The binder covers a patch of an OsmC family peroxiredoxin from Methanomicrobia where a helix lies beside a β-strand near the end of the target's chain. The binder is a nanobody of 114 residues, numbered sequentially rather than by an antibody scheme. Structures and binding changes alike come from computed assessments of predicted interfaces, not from measurement.

Target sequence: MTEKRAFTNEVAWKGGYQGELCFAEGQRIDFALPEEFGGVAGFLSPEDLYVAAANACFLTTTLNRARKYGVDLEAFHSSAEGIMEPAADGRAITRISIKVRLRAKGNCQTMEKMMAEVASSAPVIRSMKTGVDVDIQVE

Starting nanobody: QVQLVESGGGLVQAGGSLRLSCAASGSIAGAIKAGWYRQAPGKQRELVAAIFNGIVKLYADSVKGRFTLSRDNAKNTVYLQMNSLKPEDTAVYYCNVLLENEYWGQGTQVTVSS

At the start, binder CDR2 residues I55, K57 and Y59 pair backbone to backbone with V134 and I136 of the target strand. Binder V56 rests against target F58, A119, V134 and I136, while binder F52 lies on E112, M115 and A116 of the target helix. Target E112 also forms a salt bridge with binder K33 and a hydrogen bond with binder Y37. Each mutant is made from the running best, initially this design, and mutations always refer to the binder.

Q: How does Y59H alter the interaction with the target?

A: The predicted interaction is enhanced, and this mutant becomes the running best. Histidine keeps tyrosine's backbone bond to target I136 and adds hydrogen bonds to D135, Q137 and V138. Binder L58 also gains contact with target M115, and binder G65 with target Q137. The smaller, polar ring may let the strands pair more closely.

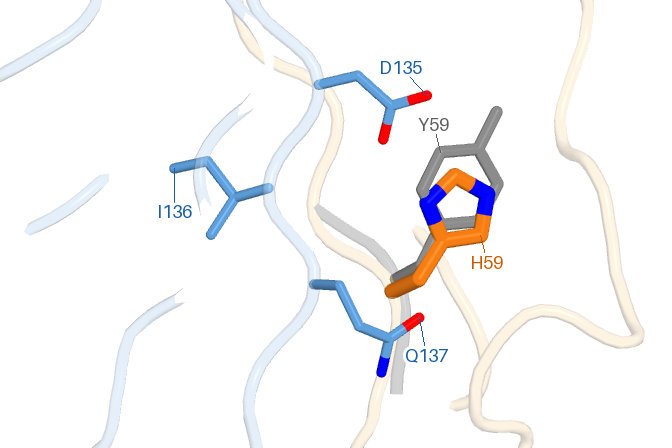
Y59H beside target D135, I136 and Q137, with the old side chain gray, the new one orange and target residues blue. Throughout, dashed lines are the polar contacts of just the one model drawn; the text goes by what most predictions agree on, which may be fewer bonds.

Q: Do K33H, F52I, N53S and V56F make the nanobody bind better?

A: No, it is predicted to bind far worse. The mutations alter the salt-bridge partner of target E112 and three residues lying against the helix. No reliable pose emerges, so the new contacts are unknown and no single mutation can be blamed.

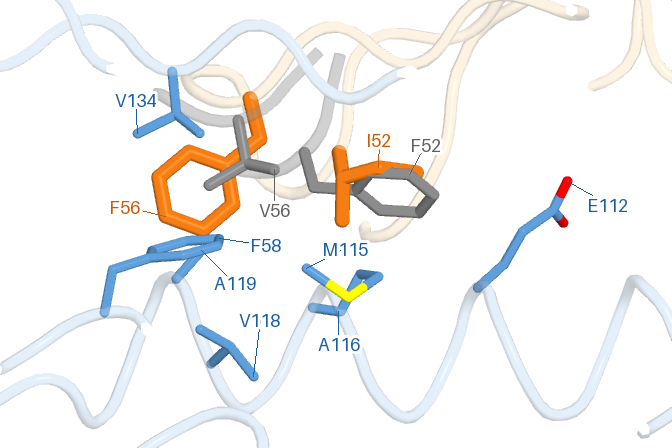
V56F and F52I with target residues including F58, E112, M115 and A119.

Q: Which direction does affinity move with K33R, I55W and K57R?

A: Sharply upward in the prediction, and all three are carried forward. Isoleucine offers only a backbone bond to target V134. Tryptophan keeps it, nestles against target F58, A119, A122, I125, V132 and V134, and hydrogen-bonds to the A119 backbone, apparently filling a hydrophobic pocket between helix and strand. Binder R33 retains the salt bridge to target E112, and binder R57 adds one to target D135, while binder N53 loses its bond to target A116. This mutant alone cannot apportion the gain.

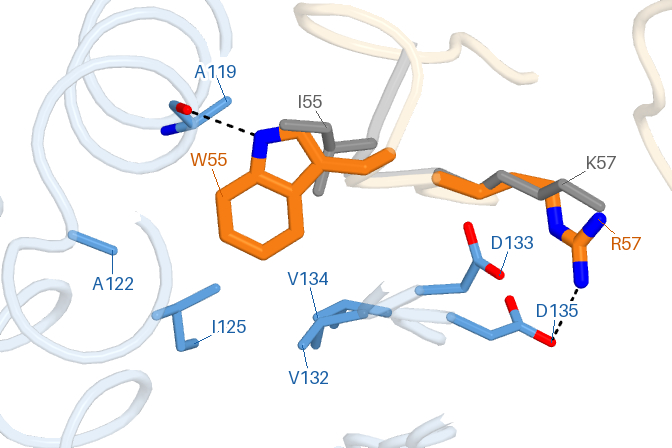
I55W and K57R with target residues including A119, I125, V134 and D135.

Q: How does the mutant with A29S, N53G, H59Y and E102D bind compared with the running best?

A: It is modelled to bind more tightly and becomes the running best. The contacts do not explain why. Binder positions 29 and 102 make no lasting contact before or after, and glycine only grazes target A119, where asparagine rests against it. The restored tyrosine keeps backbone bonds to target I136 and V138 but gives up histidine's bonds to D135 and Q137.

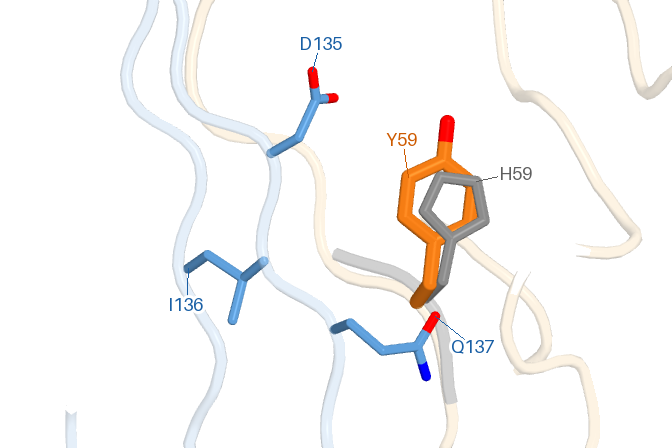
H59Y beside target D135, I136 and Q137.

Q: How do F52Y, G53N, R57I and Y59L alter the interaction?

A: The computed interaction is greatly diminished, with no dependable pose. Isoleucine cannot reproduce arginine's salt bridge to target D135, and tyrosine adds a hydroxyl to the ring facing the helix. Either might contribute, as might the other two mutations.

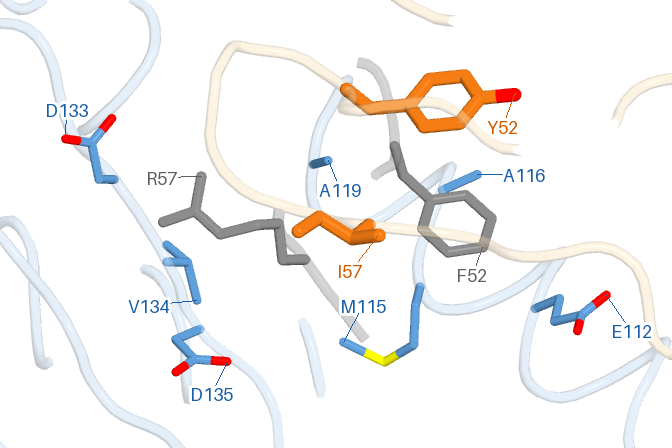
F52Y and R57I with target residues including E112, M115 and D135.

Q: Does W55I improve binding?

A: No, predicted binding is far worse. Isoleucine keeps the backbone bond to target V134, but its packing shrinks to A119 alone, and the hydrogen bond to that residue disappears. This reversal isolates tryptophan's value and suggests that it supplies much of the earlier large gain.

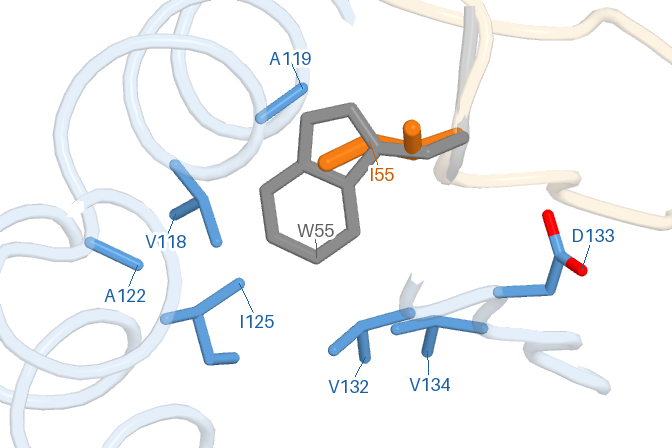
W55I with target residues including A119, A122, I125 and V132.

Q: Which way does affinity move with F52Y, G54H, W55R and R57S?

A: Steeply downward in the model, which cannot place the binder with confidence. Arginine would bring a charge to tryptophan's hydrophobic pocket, and serine cannot form a salt bridge with target D135. Both are plausible costs, though neither is isolated.

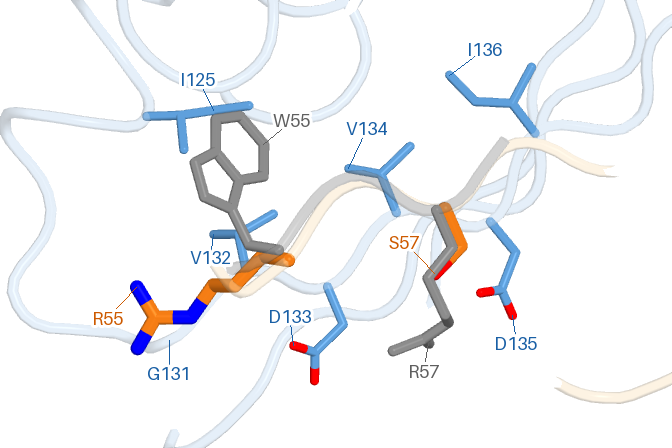
W55R and R57S with target residues including I125, V132 and D135.

Q: How does the F52M mutant bind compared with the running best?

A: It is predicted to bind more weakly. Methionine touches the same target residues as phenylalanine, E112, M115 and A116, while binder L58 trades contact with target V138 for E112. A flat, rigid ring probably covers this helix face better than a flexible chain.

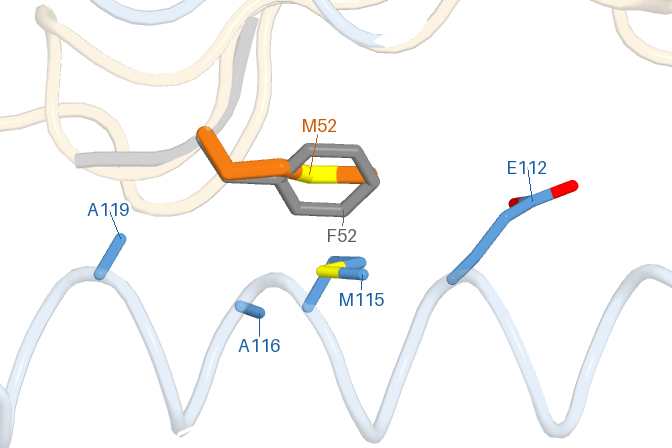
F52M beside target E112, M115, A116 and A119.

Q: What do F52M, W55Y and V56N do to the interaction?

A: They greatly diminish it in the prediction, and the pose is uncertain. F52M is already unfavorable alone. In addition, tyrosine may fill less of the pocket than tryptophan, and asparagine brings a polar amide to valine's nonpolar site by target F58, A119 and I136.

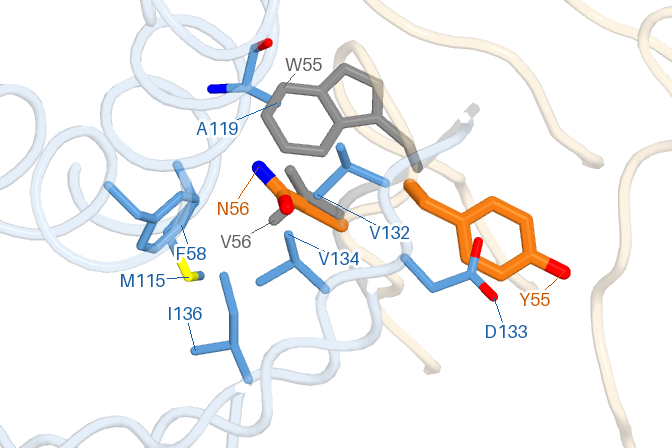
W55Y and V56N with target residues including F58, A119, V134 and I136.

Q: Do F52E, G53L, R57K and Y59L make the nanobody bind better?

A: No, computed binding is much worse. Without a trustworthy pose, any explanation is tentative. Glutamate would replace a ring lying on target E112 with a like charge, inviting repulsion, but the other three mutations may also matter.

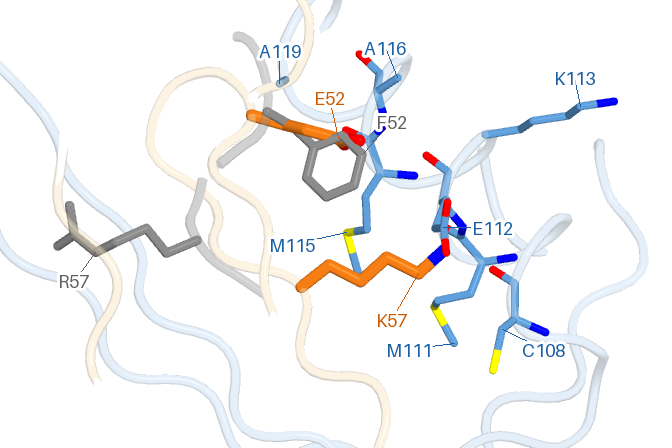
F52E and R57K laid onto the earlier design's pose, with target residues including E112, M115 and A116.

Q: Which direction does affinity take with F52L, V56T and Y59N?

A: Predicted affinity falls a long way, and no clear binding arrangement is found. Two aromatic rings are removed, and threonine puts a hydroxyl where valine meets target F58 and I136. Poorer nonpolar packing is a reasonable but unconfirmed explanation.

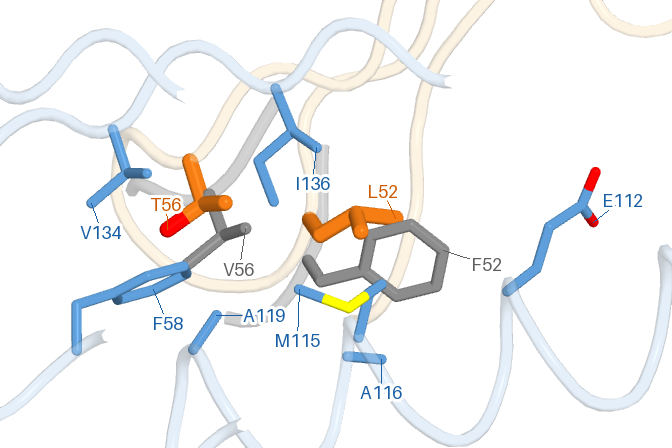
V56T and F52L with target residues including F58, M115 and I136.

Q: How does the mutant with R33F, G53P and Y59G compare with the running best?

A: It is expected to bind far more weakly, and its placement is unresolved. Phenylalanine cannot replace arginine's salt bridge to target E112. Proline may also distort the CDR2 turn, while glycine may loosen the segment paired with target I136 and V138.

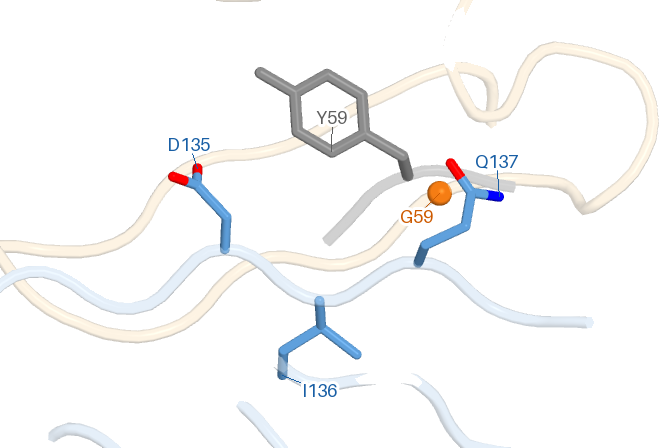
Y59G laid onto the earlier design's pose, beside target D135, I136 and Q137.

Q: How does F52K alter the interaction?

A: The modelled interaction is greatly diminished, and this one mutation is enough to leave no reliable pose. Lysine might seem a good partner for target E112, but that residue already pairs with binder R33. Position 52 also covers target M115 and A116, which appear to favor a nonpolar neighbor.

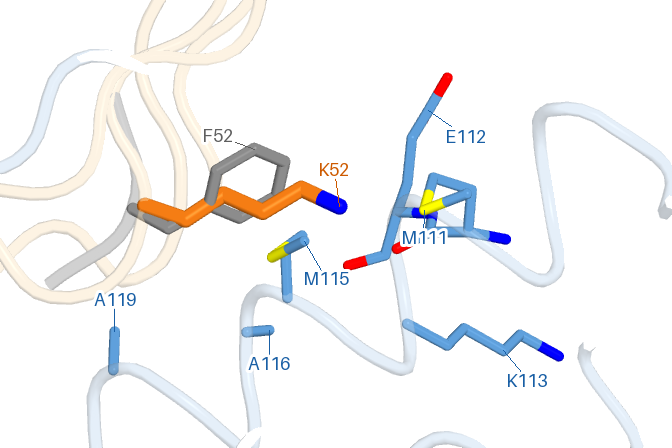
F52K laid onto the earlier design's pose, with target residues including E112, M115 and A116.

Q: Do G54R, V56L and Y59H improve binding?

A: No, predicted binding is far worse. Leucine adds contacts with target M115 and V118, and arginine, like glycine, only brushes target D133. Histidine gains a bond to target D135 but loses the backbone pairing with V138. Binder W55 also loses target V132, binder R57 its salt bridge, and binder D61 its contact with target V138. Added bulk or the loss of a flexible glycine may shift the whole strand. Y59H helps the starting design, so either its companions or the changed background may account for the difference.

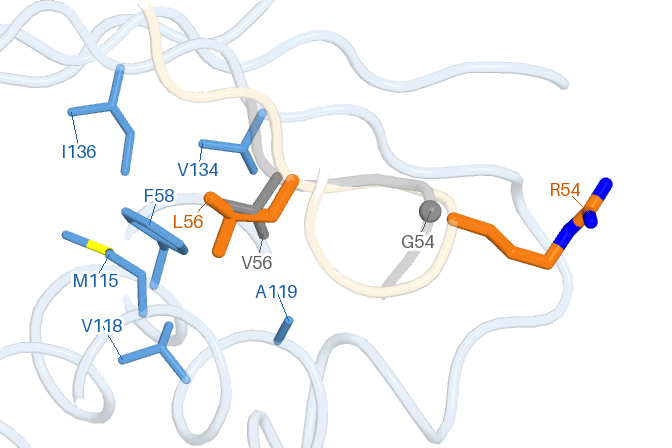
V56L and G54R with target residues including F58, M115, V118 and I136.

Q: Which way does affinity move with I32V, G53P and R57P?

A: Far downward by computation, with no convincing pose. Proline lacks both the backbone NH used in strand pairing and the charge that binder R57 offers target D135. That makes R57P a likely cause, although the mutations at the more peripheral positions 32 and 53 cannot be cleared.

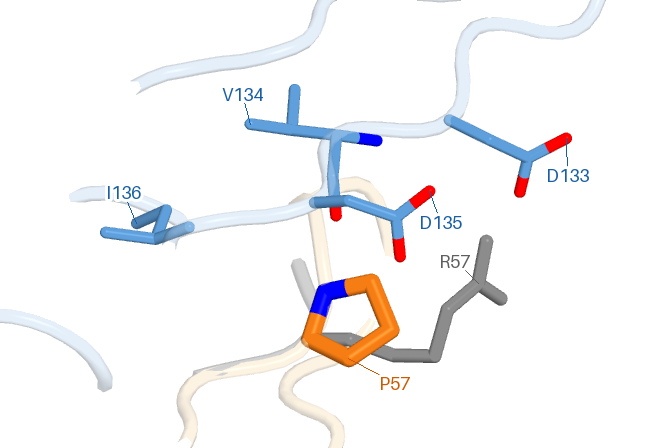
R57P laid onto the earlier design's pose, beside target D133, V134, D135 and I136.

Q: How does the W55M mutant bind compared with the running best?

A: It is predicted to bind more weakly. Methionine keeps the backbone bond to target V134 and packing against A119, but loses tryptophan's other contacts. The penalty is smaller than with isoleucine, a difference their matching contacts do not explain. Neither seems large enough for the pocket.

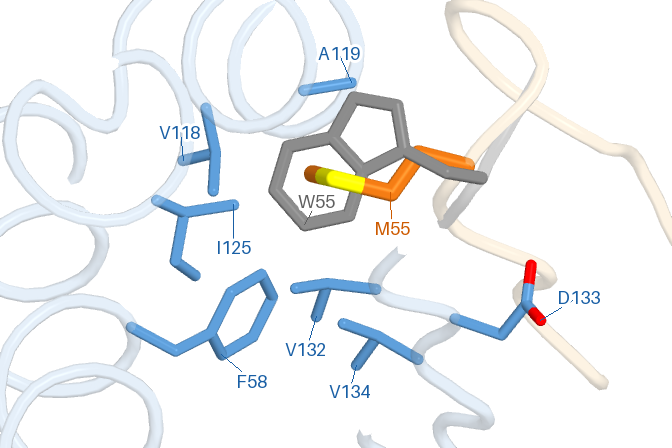
W55M with target residues including F58, A119, I125 and V134.

Q: What do F52N, V56M and L58M do to the interaction?

A: They greatly diminish the predicted interaction, leaving the new contacts undetermined. Asparagine puts a small polar group in place of the ring on the helix. The methionines may also fit poorly where valine and leucine meet target I136, but these effects cannot be separated.

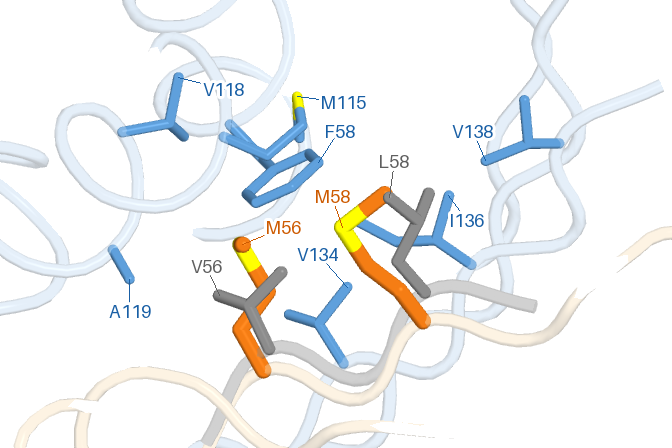
V56M and L58M with target residues including F58, I136 and V138.

Q: Does N101G make the nanobody bind better?

A: No, predicted binding stays about the same, and the mutation is not kept. Neither asparagine nor glycine at this CDR3 position makes a persistent contact with the target, which fits the neutral result.

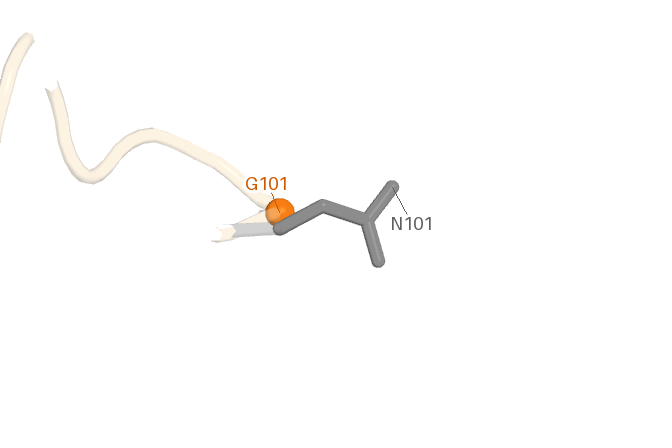
N101G, with no target residue close enough to be drawn.

The overall best design is the fourth mutant, predicted to bind far better than the start and modelled with a confident interface. It carries A29S, K33R, N53G, I55W, K57R and E102D, with position 59 back to tyrosine.

Final sequence: QVQLVESGGGLVQAGGSLRLSCAASGSISGAIRAGWYRQAPGKQRELVAAIFGGWVRLYADSVKGRFTLSRDNAKNTVYLQMNSLKPEDTAVYYCNVLLENDYWGQGTQVTVSS

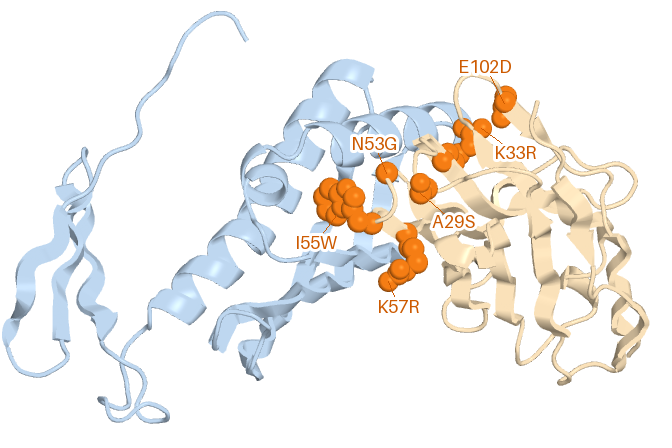
The whole final complex, with the target pale blue, the binder pale orange and side chains that differ from the start as orange spheres.

The predictions favor a binder whose CDR2 pairs with target V134, I136 and V138 through the backbone at positions 55, 57 and 59. The clearest side-chain preferences are tryptophan at 55, for the hydrophobic pocket between helix and strand, and phenylalanine at 52, for the helix face. Evidence from combined mutations also supports a compact, nonpolar valine at 56 and arginines at 33 and 57, opposite target E112 and D135. Binder Y37 and L47 help surround target E112, and binder L58 rests on the target strand. Tyrosine and histidine at 59 each appear in an improved design.

The predictions disfavor smaller side chains at 55 and methionine or, especially, a charge at 52. Less certainly, they argue against polar or bulkier residues at 56 and proline in the CDR2 turn or strand. Extra contacts are not expected to help when they come at the expense of strand pairing and the salt bridges around it.